# A nanobody against a Polynucleobacter phosphoribosyltransferase family protein

The surface this nanobody covers is mostly greasy: a β-strand, the face of a neighbouring helix, and a phenylalanine in the loop just beyond. It belongs to a phosphoribosyltransferase family protein from Polynucleobacter, and the sequence used here may be just one domain of it.

Target sequence: MEYGSDSLEIQQSTLPKDARVLMIDDVLATGGTLIAADKLIRNAGFTVCGAITLLEIGALNGSAILNQHGILNKSVLIS

Starting nanobody: EVQLVESGGGLVQPGGSLRLSCAASGSISRINVMAWYRQAPGKGRELVAGIILGTIIIYADSVKGRFTISRDNAKNTLYLQMNSLRPEDTAVYYCAFGLGLSLRPDEFDYWGQGTLVTVSS

Here is the predicted structure of the unmutated complex.
């Protein structure tokens, strides 16, 4: 089986531009799922704009944890 | 074997709306990633929106506020509501389901055949 220059062209010409991606979730607890999604998005070659959640459970410190991972975040409501 | 079938594409004027559906058939394992991609003529596939682990919704910046991704909890059906459509949204739209945790196009397990969306006056 032969590998040709098509693989190199595909790598160079078909990679997405630095797409910007917004994350949205219903609840921000500790932020673990959003951190995992951030890694998944970045590993695909995209840039993460940030995370928006409907409800933050303030006692679980999710916003601070996301900030420590460099993930901009905002919640509509904080309980 | 899972097969994905997209529907809902068509011709629409700028500012119009379309709703795309992606129906999965067959026996289904746990799906970790569901996504819509699009490909305009002469361009590579571009992420539009996705649902990760059934909970995290993601949007490309170019469509945020205009498009809404959703799924039917009882079925493996993925939807894309497209509002305020622009000529730049013209593309073939593909749905993709992944058993693994990845958004790389070459790492999805199932792809649909695509549905054409044309936005033109």
């Amino acid at each position: 089986m032969e590998y040709g220059s098509d693989s190199l062209e595909i790598q160079q010409s078909t990679l997405p531009k630095d797409a910007r991606v917004l994350m949205i979730d219903d609840v921000l607890a500790t932020g673990g799922t959003l951190i995992a999604a951030d890694k998944l998005i970045r590993n695909a070659g995209f840039t993460v704009c940030g995370a928006i959640t409907l409800l933050e459970i303030g006692a679980l410190n999710g916003s601070a944890i996301l900030n420590q991972h460099g993930i901009l975040n905002k919640s509509v409501l904080i309980s | 074997e899972v097969q994905l079938v997209e529907s809902g594409g068509g011709l629409v004027q700028p500012g119009g709306s379309l709703r795309l559906s992606c129906a999965a058939s067959g026996s289904i394992s746990r799906i970790n990633v569901m996504a819509w991609y699009r490909q305009a003529p002469g361009k590579g596939r571009e992420l539009v929106a996705g649902i990760i682990l059934g909970t995290i919704i993601i949007y490309a910046d170019s469509v945020k506020g205009r498009f809404t991704i959703s799924r039917d909890n009882a079925k493996n059906t993925l939807y894309l509501q497209m509002n305020s459509l622009r000529p730049e949204d013209t593309a073939v739209y593909y749905c993709a389901f992944g058993l693994g945790l990845s958004l790389r196009p070459d790492e999805f397990d199932y792809w649909g055949q695509g549905t054409l969306v044309t936005v033109s006056s």

Every structure and effect described here comes from computation, and none has been measured. Residues are numbered sequentially along each chain, without an antibody numbering scheme.

At the start, the binder's I57 and Y59 in CDR2, along with framework D61, form backbone hydrogen bonds to the target strand at I24, L22 and R20, respectively. The binder's I52 and CDR3 residues L101, L103 and R104 meet the target helix around L40, I41 and A44, while framework L47 rests against the target's F46. This design is the first lead, and each swap below is made in the binder.

1. With I57V and S102E, predicted affinity for the target falls sharply. In the lead, I57 bonds to the backbone of the target's I24, and S102 in CDR3 just brushes the target's L40. The variant has no reliable placement on the target. Valine can make the same backbone bond, so a smaller side chain or the new charge near L40 may be responsible.

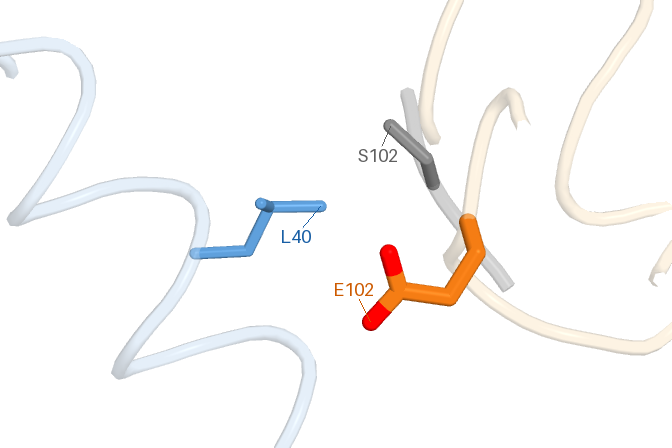
S102E beside the target's L40, with the old side chain in gray, the new one in orange and target residues in blue. Here and below, any dashes link polar atoms that lie close in one sampled model; the text counts only contacts that most of the models share.

2. The computed effect of T55I is strongly negative for binding. T55 in CDR2 grazes the target's I24, D25 and T33, and with isoleucine there the model cannot settle on a complex. Replacing a hydroxyl with hydrocarbon plausibly suits the polar D25 and T33 poorly.

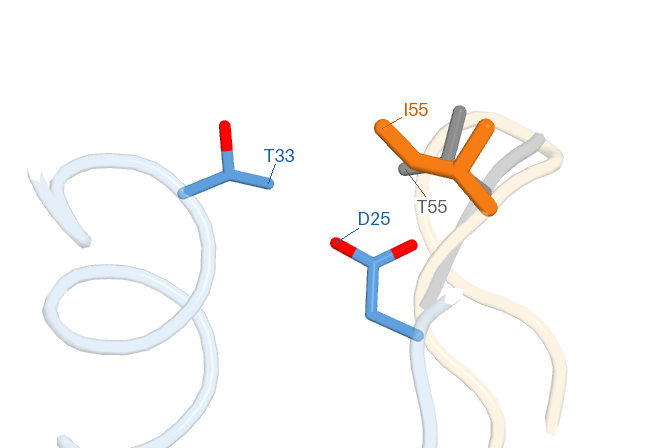
T55I near the target's D25 and T33, laid onto the earlier design's pose.

3. After L101Q and L103M, the binder is expected to hold the target more tightly than the lead does. Q101 largely lets go of the target's L40, while M103 keeps L40 and trades I41 for F46. In CDR2, I52 shifts from the target's L40 to A37, and L53 gains A36 and A37. Flexible methionine may let both loops settle better against the helix, though the swaps cannot be credited separately. Both are carried forward.

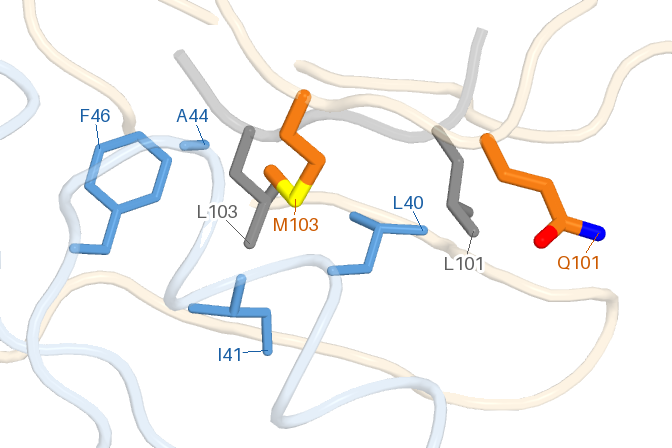
L101Q and L103M with the target's L40, I41, A44 and F46.

4. On this prediction, L53Q with I58R would make binding much weaker. In the current lead, L53 covers the target's A36, A37 and L40, and I58 lies against V21 and M23 on the target strand. No trustworthy complex emerges. Both swaps put polar groups against nonpolar surface, a likely cost.

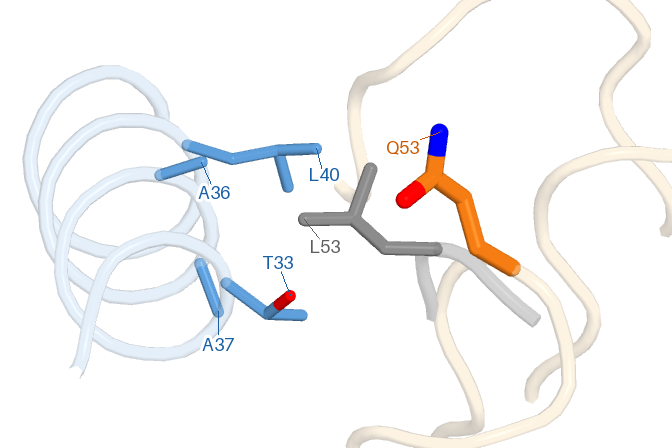
L53Q by the target's A36, A37 and L40, laid onto the earlier design's pose.

5. The design with I58A and M103A is predicted to lower affinity greatly. I58 contacts the target's V21 and M23, and M103 its L40 and F46. The double alanine variant finds no dependable position, probably because methyl groups are too short to fill these spaces.

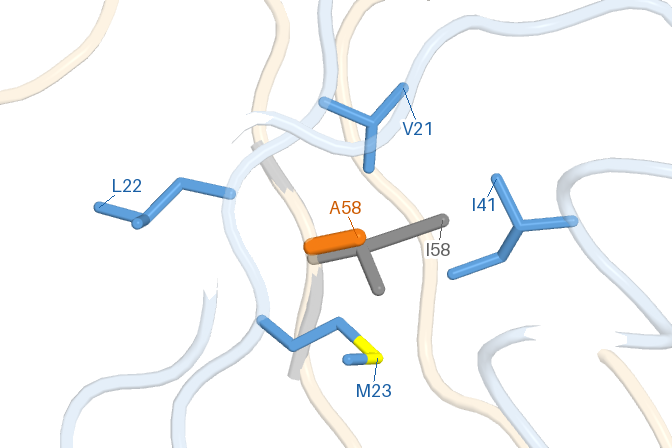
I58A near the target's V21, M23 and I41, laid onto the earlier design's pose.

6. With I52R and P105W, modelled affinity drops steeply. I52 sits against the target's A37 and I41, whereas P105 in CDR3 has no lasting contact. The variant's placement is uncertain. Arginine may bury a charge against the helix, or losing proline may reshape CDR3.

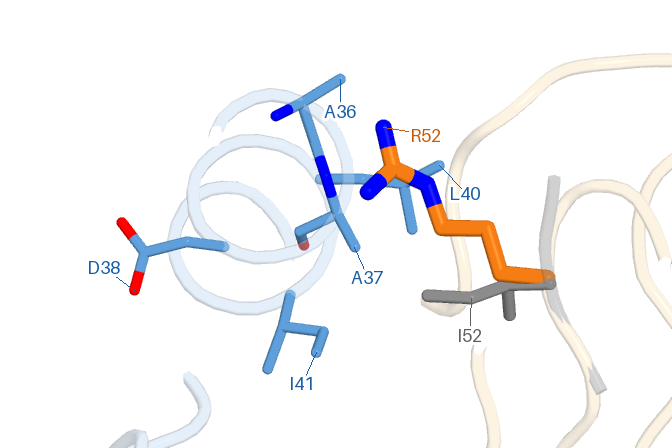
I52R among the target's A37, D38, L40 and I41, laid onto the earlier design's pose.

7. Computed against the current lead, I56V with Y59I is positive for binding. V56 keeps the target's M23, L34 and A37 but releases D25 and T33. I59 preserves the backbone bond to the target's L22, and its side chain now meets L22 instead of I24. The binder's I57 picks up I24, and I58 trades V21 for I41, while M103 loses F46 and D61 loses a salt bridge to R20. Smaller, β-branched residues may fit this strand pairing better. The pair joins the lead.

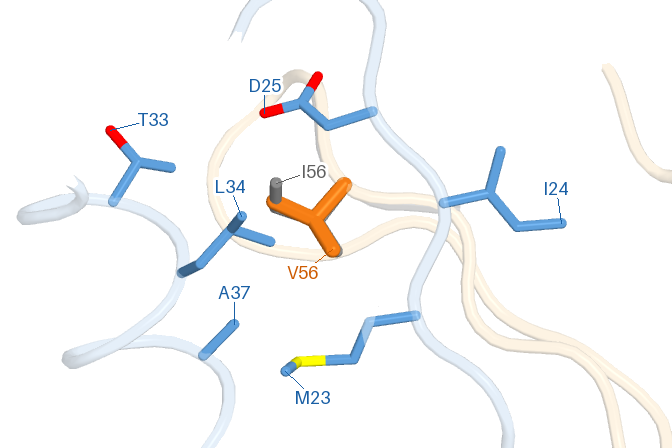
I56V with the target's M23, D25, T33, L34 and A37.

8. After T55E and M103S, the binder is predicted to grip far more loosely. T55 lies lightly against the target's I24, D25 and T33, and M103 against its L40. The model offers no credible arrangement for the variant. Glutamate could repel D25, and serine gives up most of a hydrophobic side chain.

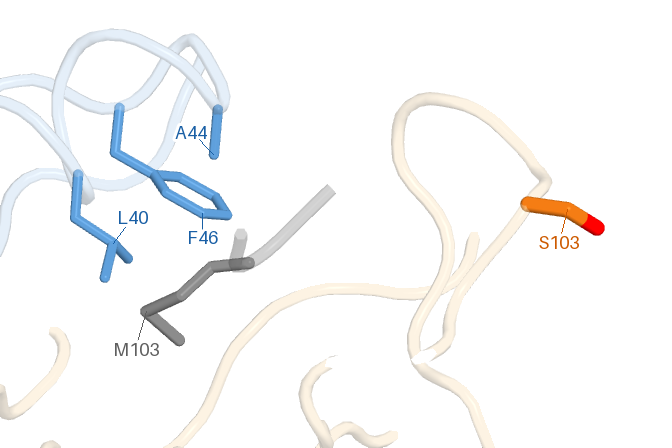
M103S near the target's L40, A44 and F46, laid onto the earlier design's pose.

9. T55H would make binding stronger, on this prediction. Where threonine only skims the surface, histidine forms a hydrogen bond to the target's D25. The binder's D61 also gains the target's C49, although V56 loses M23 and A37. A donor that reaches the aspartate is the likely benefit, something neither isoleucine nor glutamate normally supplies. H55 stays.

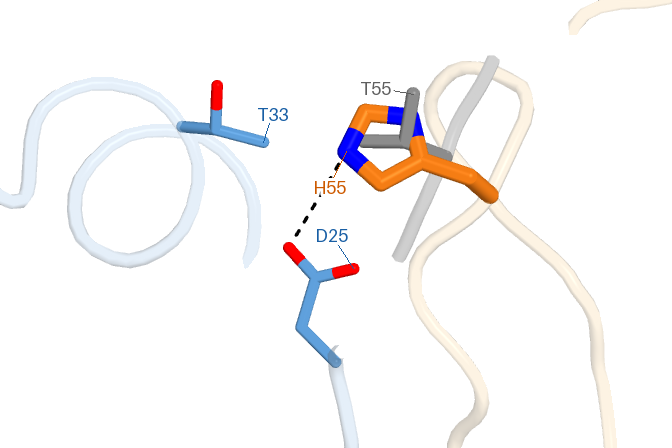
T55H with the target's D25 and T33.

10. The design with I58Y and I59V comes out as strongly affinity-lowering in the model. I58 sits between the target's V21 and I41, while I59 both touches L22 and bonds to its backbone. The variant cannot be placed with confidence. Tyrosine may be too bulky between strand and helix, though valine's shorter reach could also matter.

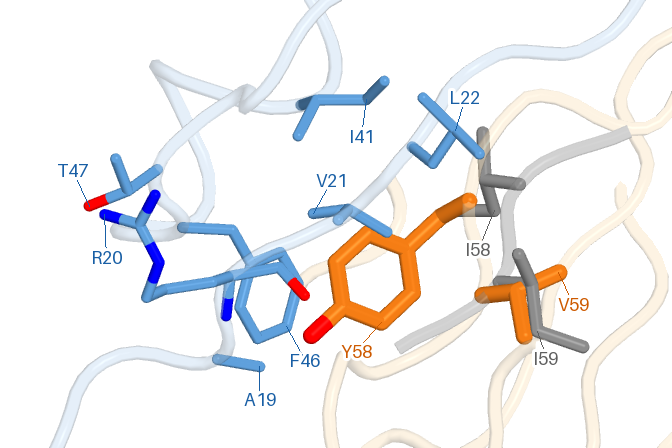
I58Y and I59V near the target's V21, L22 and I41, laid onto the earlier design's pose.

11. With I52F, predicted affinity falls. Isoleucine contacts the target's A37 and I41, whereas phenylalanine lies across A36, A37 and L40. The binder's L53 loses both alanines and D61 loses C49, although H55 gains the target's T33. The ring seems to take over its neighbour's space while giving up I41.

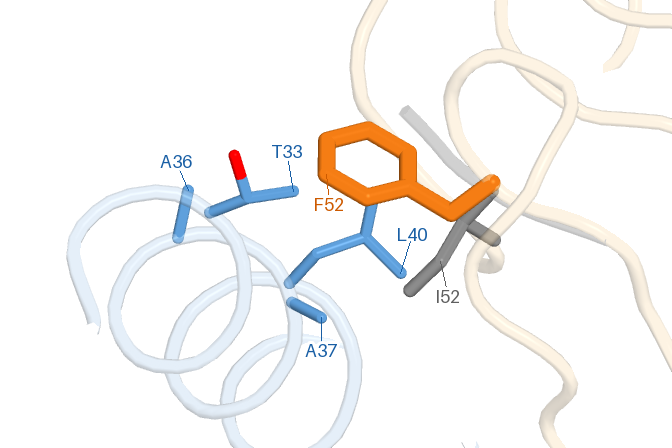
I52F with the target's A36, A37 and L40, the old binder laid onto the new pose.

12. The computed result for I57L with M103I is favorable for binding. L57 keeps the backbone bond to the target's I24 but loses side-chain contact with it. I103 leaves the target's L40 and nestles among I41, A44 and F46. That snug hydrophobic fit is an attractive explanation, though the swap is not tested alone. Both enter the lead.

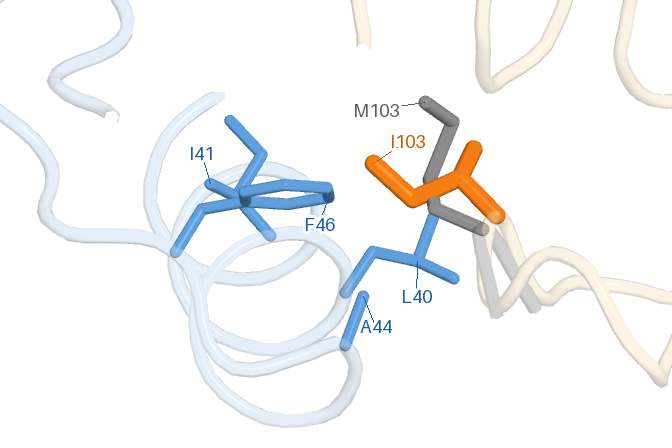
M103I with the target's L40, I41, A44 and F46.

13. After L57I and R104N, the modelled hold on the target is looser than the current lead's. I57 regains side-chain contact with the target's I24, while I52 loses L40. R104 bonds to the backbone of the target's N43 and lies against A44, but the shorter asparagine loses that bond and scarcely reaches A44. The lost reach probably accounts for the decline.

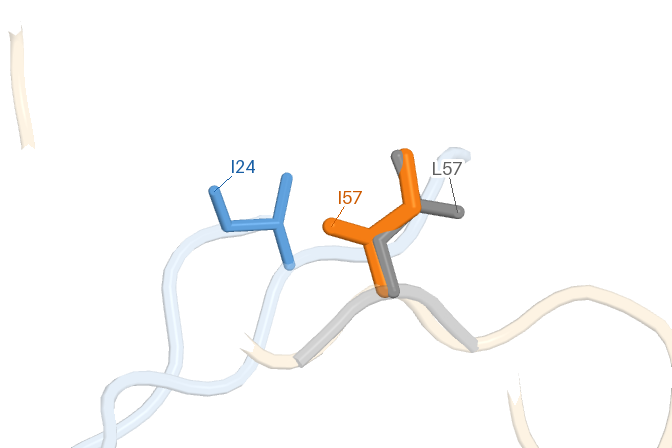
L57I beside the target's I24.

14. The prediction is that L53V with I58R would weaken binding severely. L53 covers the target's A36 and A37, and I58 its V21 and I41. No convincing complex forms in the model. Arginine at 58 now appears in two such designs, which suggests that charge is unwelcome there, but both also alter L53.

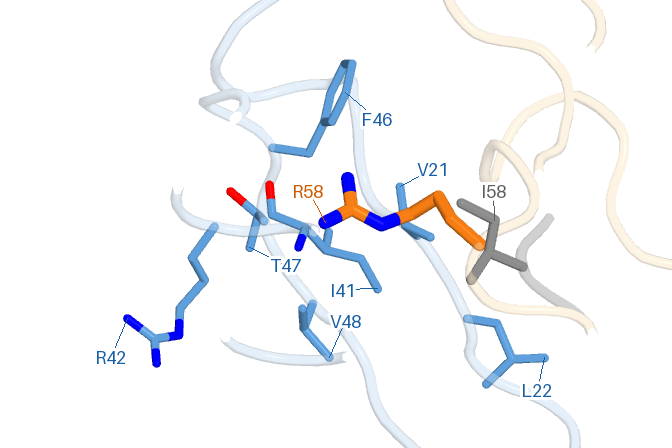
I58R near the target's V21, I41 and F46, laid onto the earlier design's pose.

15. The design with L57I and S102D is predicted to roughly preserve affinity. I57 again adds side-chain contact with the target's I24, and position 102 moves from brushing L40 to brushing A44. The binder's Q101 gains the target's L40 as I52 loses it. Unless the swaps offset each other, L57I is about neutral, pointing to R104N as the cost in design 13. The lead is unchanged.

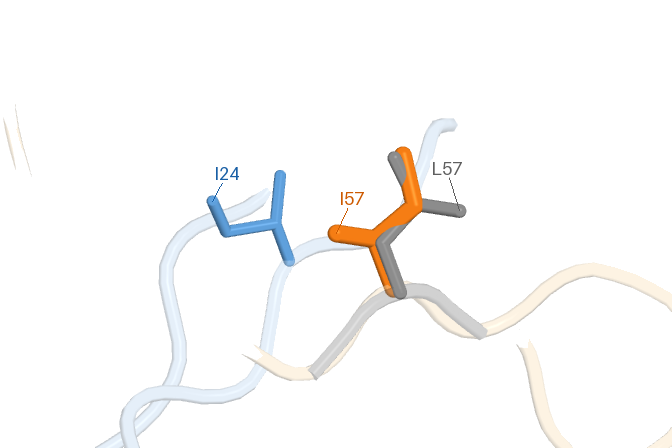
L57I with the target's I24.

16. With I52T and L53F, expected affinity drops a long way. I52 contacts the target's A37, L40 and I41, and L53 its A36 and A37. The variant's position on the target is unresolved. Threonine offers less hydrophobic surface, and phenylalanine may crowd the helix.

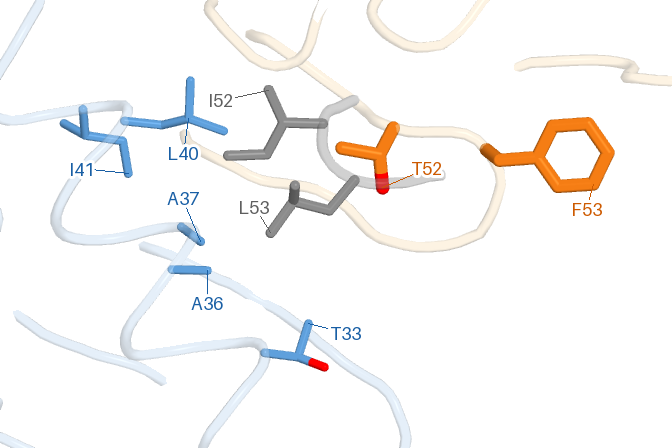
I52T and L53F along the target's A36, A37, L40 and I41, laid onto the earlier design's pose.

17. S102L is computed to be heavily negative for binding. Leucine, like serine, only grazes the target's L40, and the binder's I52 loses that residue. Design 15 loses the same contact without a penalty, so the contacts do not explain this drop.

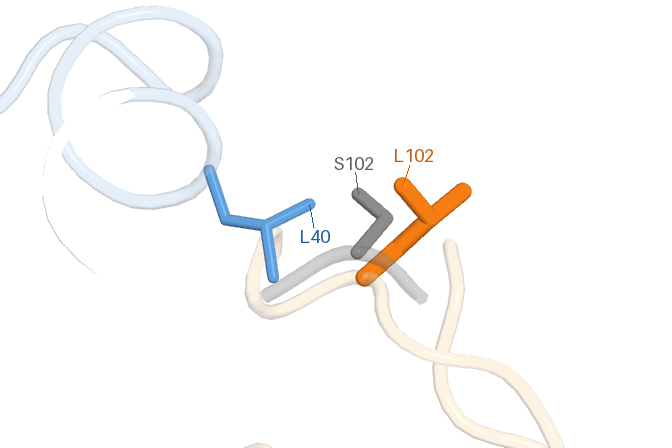
S102L beside the target's L40.

The best overall is design 12, with a confidently modelled interface and far better predicted binding than the start. It carries T55H, I56V, I57L, Y59I, L101Q and L103I.

Final nanobody: EVQLVESGGGLVQPGGSLRLSCAASGSISRINVMAWYRQAPGKGRELVAGIILGHVLIIADSVKGRFTISRDNAKNTLYLQMNSLRPEDTAVYYCAFGLGQSIRPDEFDYWGQGTLVTVSS

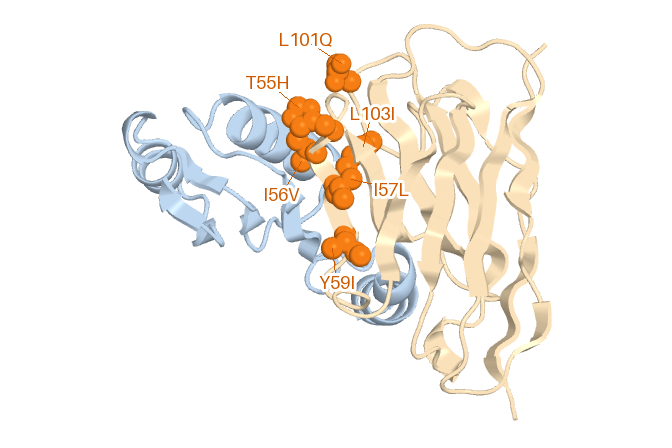
The whole final complex, with the target in pale blue, the binder in pale orange and side chains that differ from the start as orange spheres.

So what does this target want? The predictions favor a binder that pairs with its strand, through backbone bonds from positions 57, 59 and 61 to the target's I24, L22 and R20. Around that pairing they favor medium-sized aliphatic side chains: I52 and L53 on the helix at the target's A36, A37, L40 and I41, I58 between V21 and I41, I59 against L22, and I103 among I41, A44 and F46. Framework L47 also covers the target's F46.

At the edges, the predictions favor polar residues with reach: H55 for the target's D25, R104 for the backbone of N43, and D61 for a salt bridge to R20.

The clearest things to avoid, each tested alone, are phenylalanine at binder position 52, isoleucine at 55 and leucine at 102, so extra grease is no guarantee of better predicted binding. Paired swaps also argue, less directly, against charged, polar or aromatic residues at 52, 53 and 58, and against trimming 58, 103 or 104 to short side chains.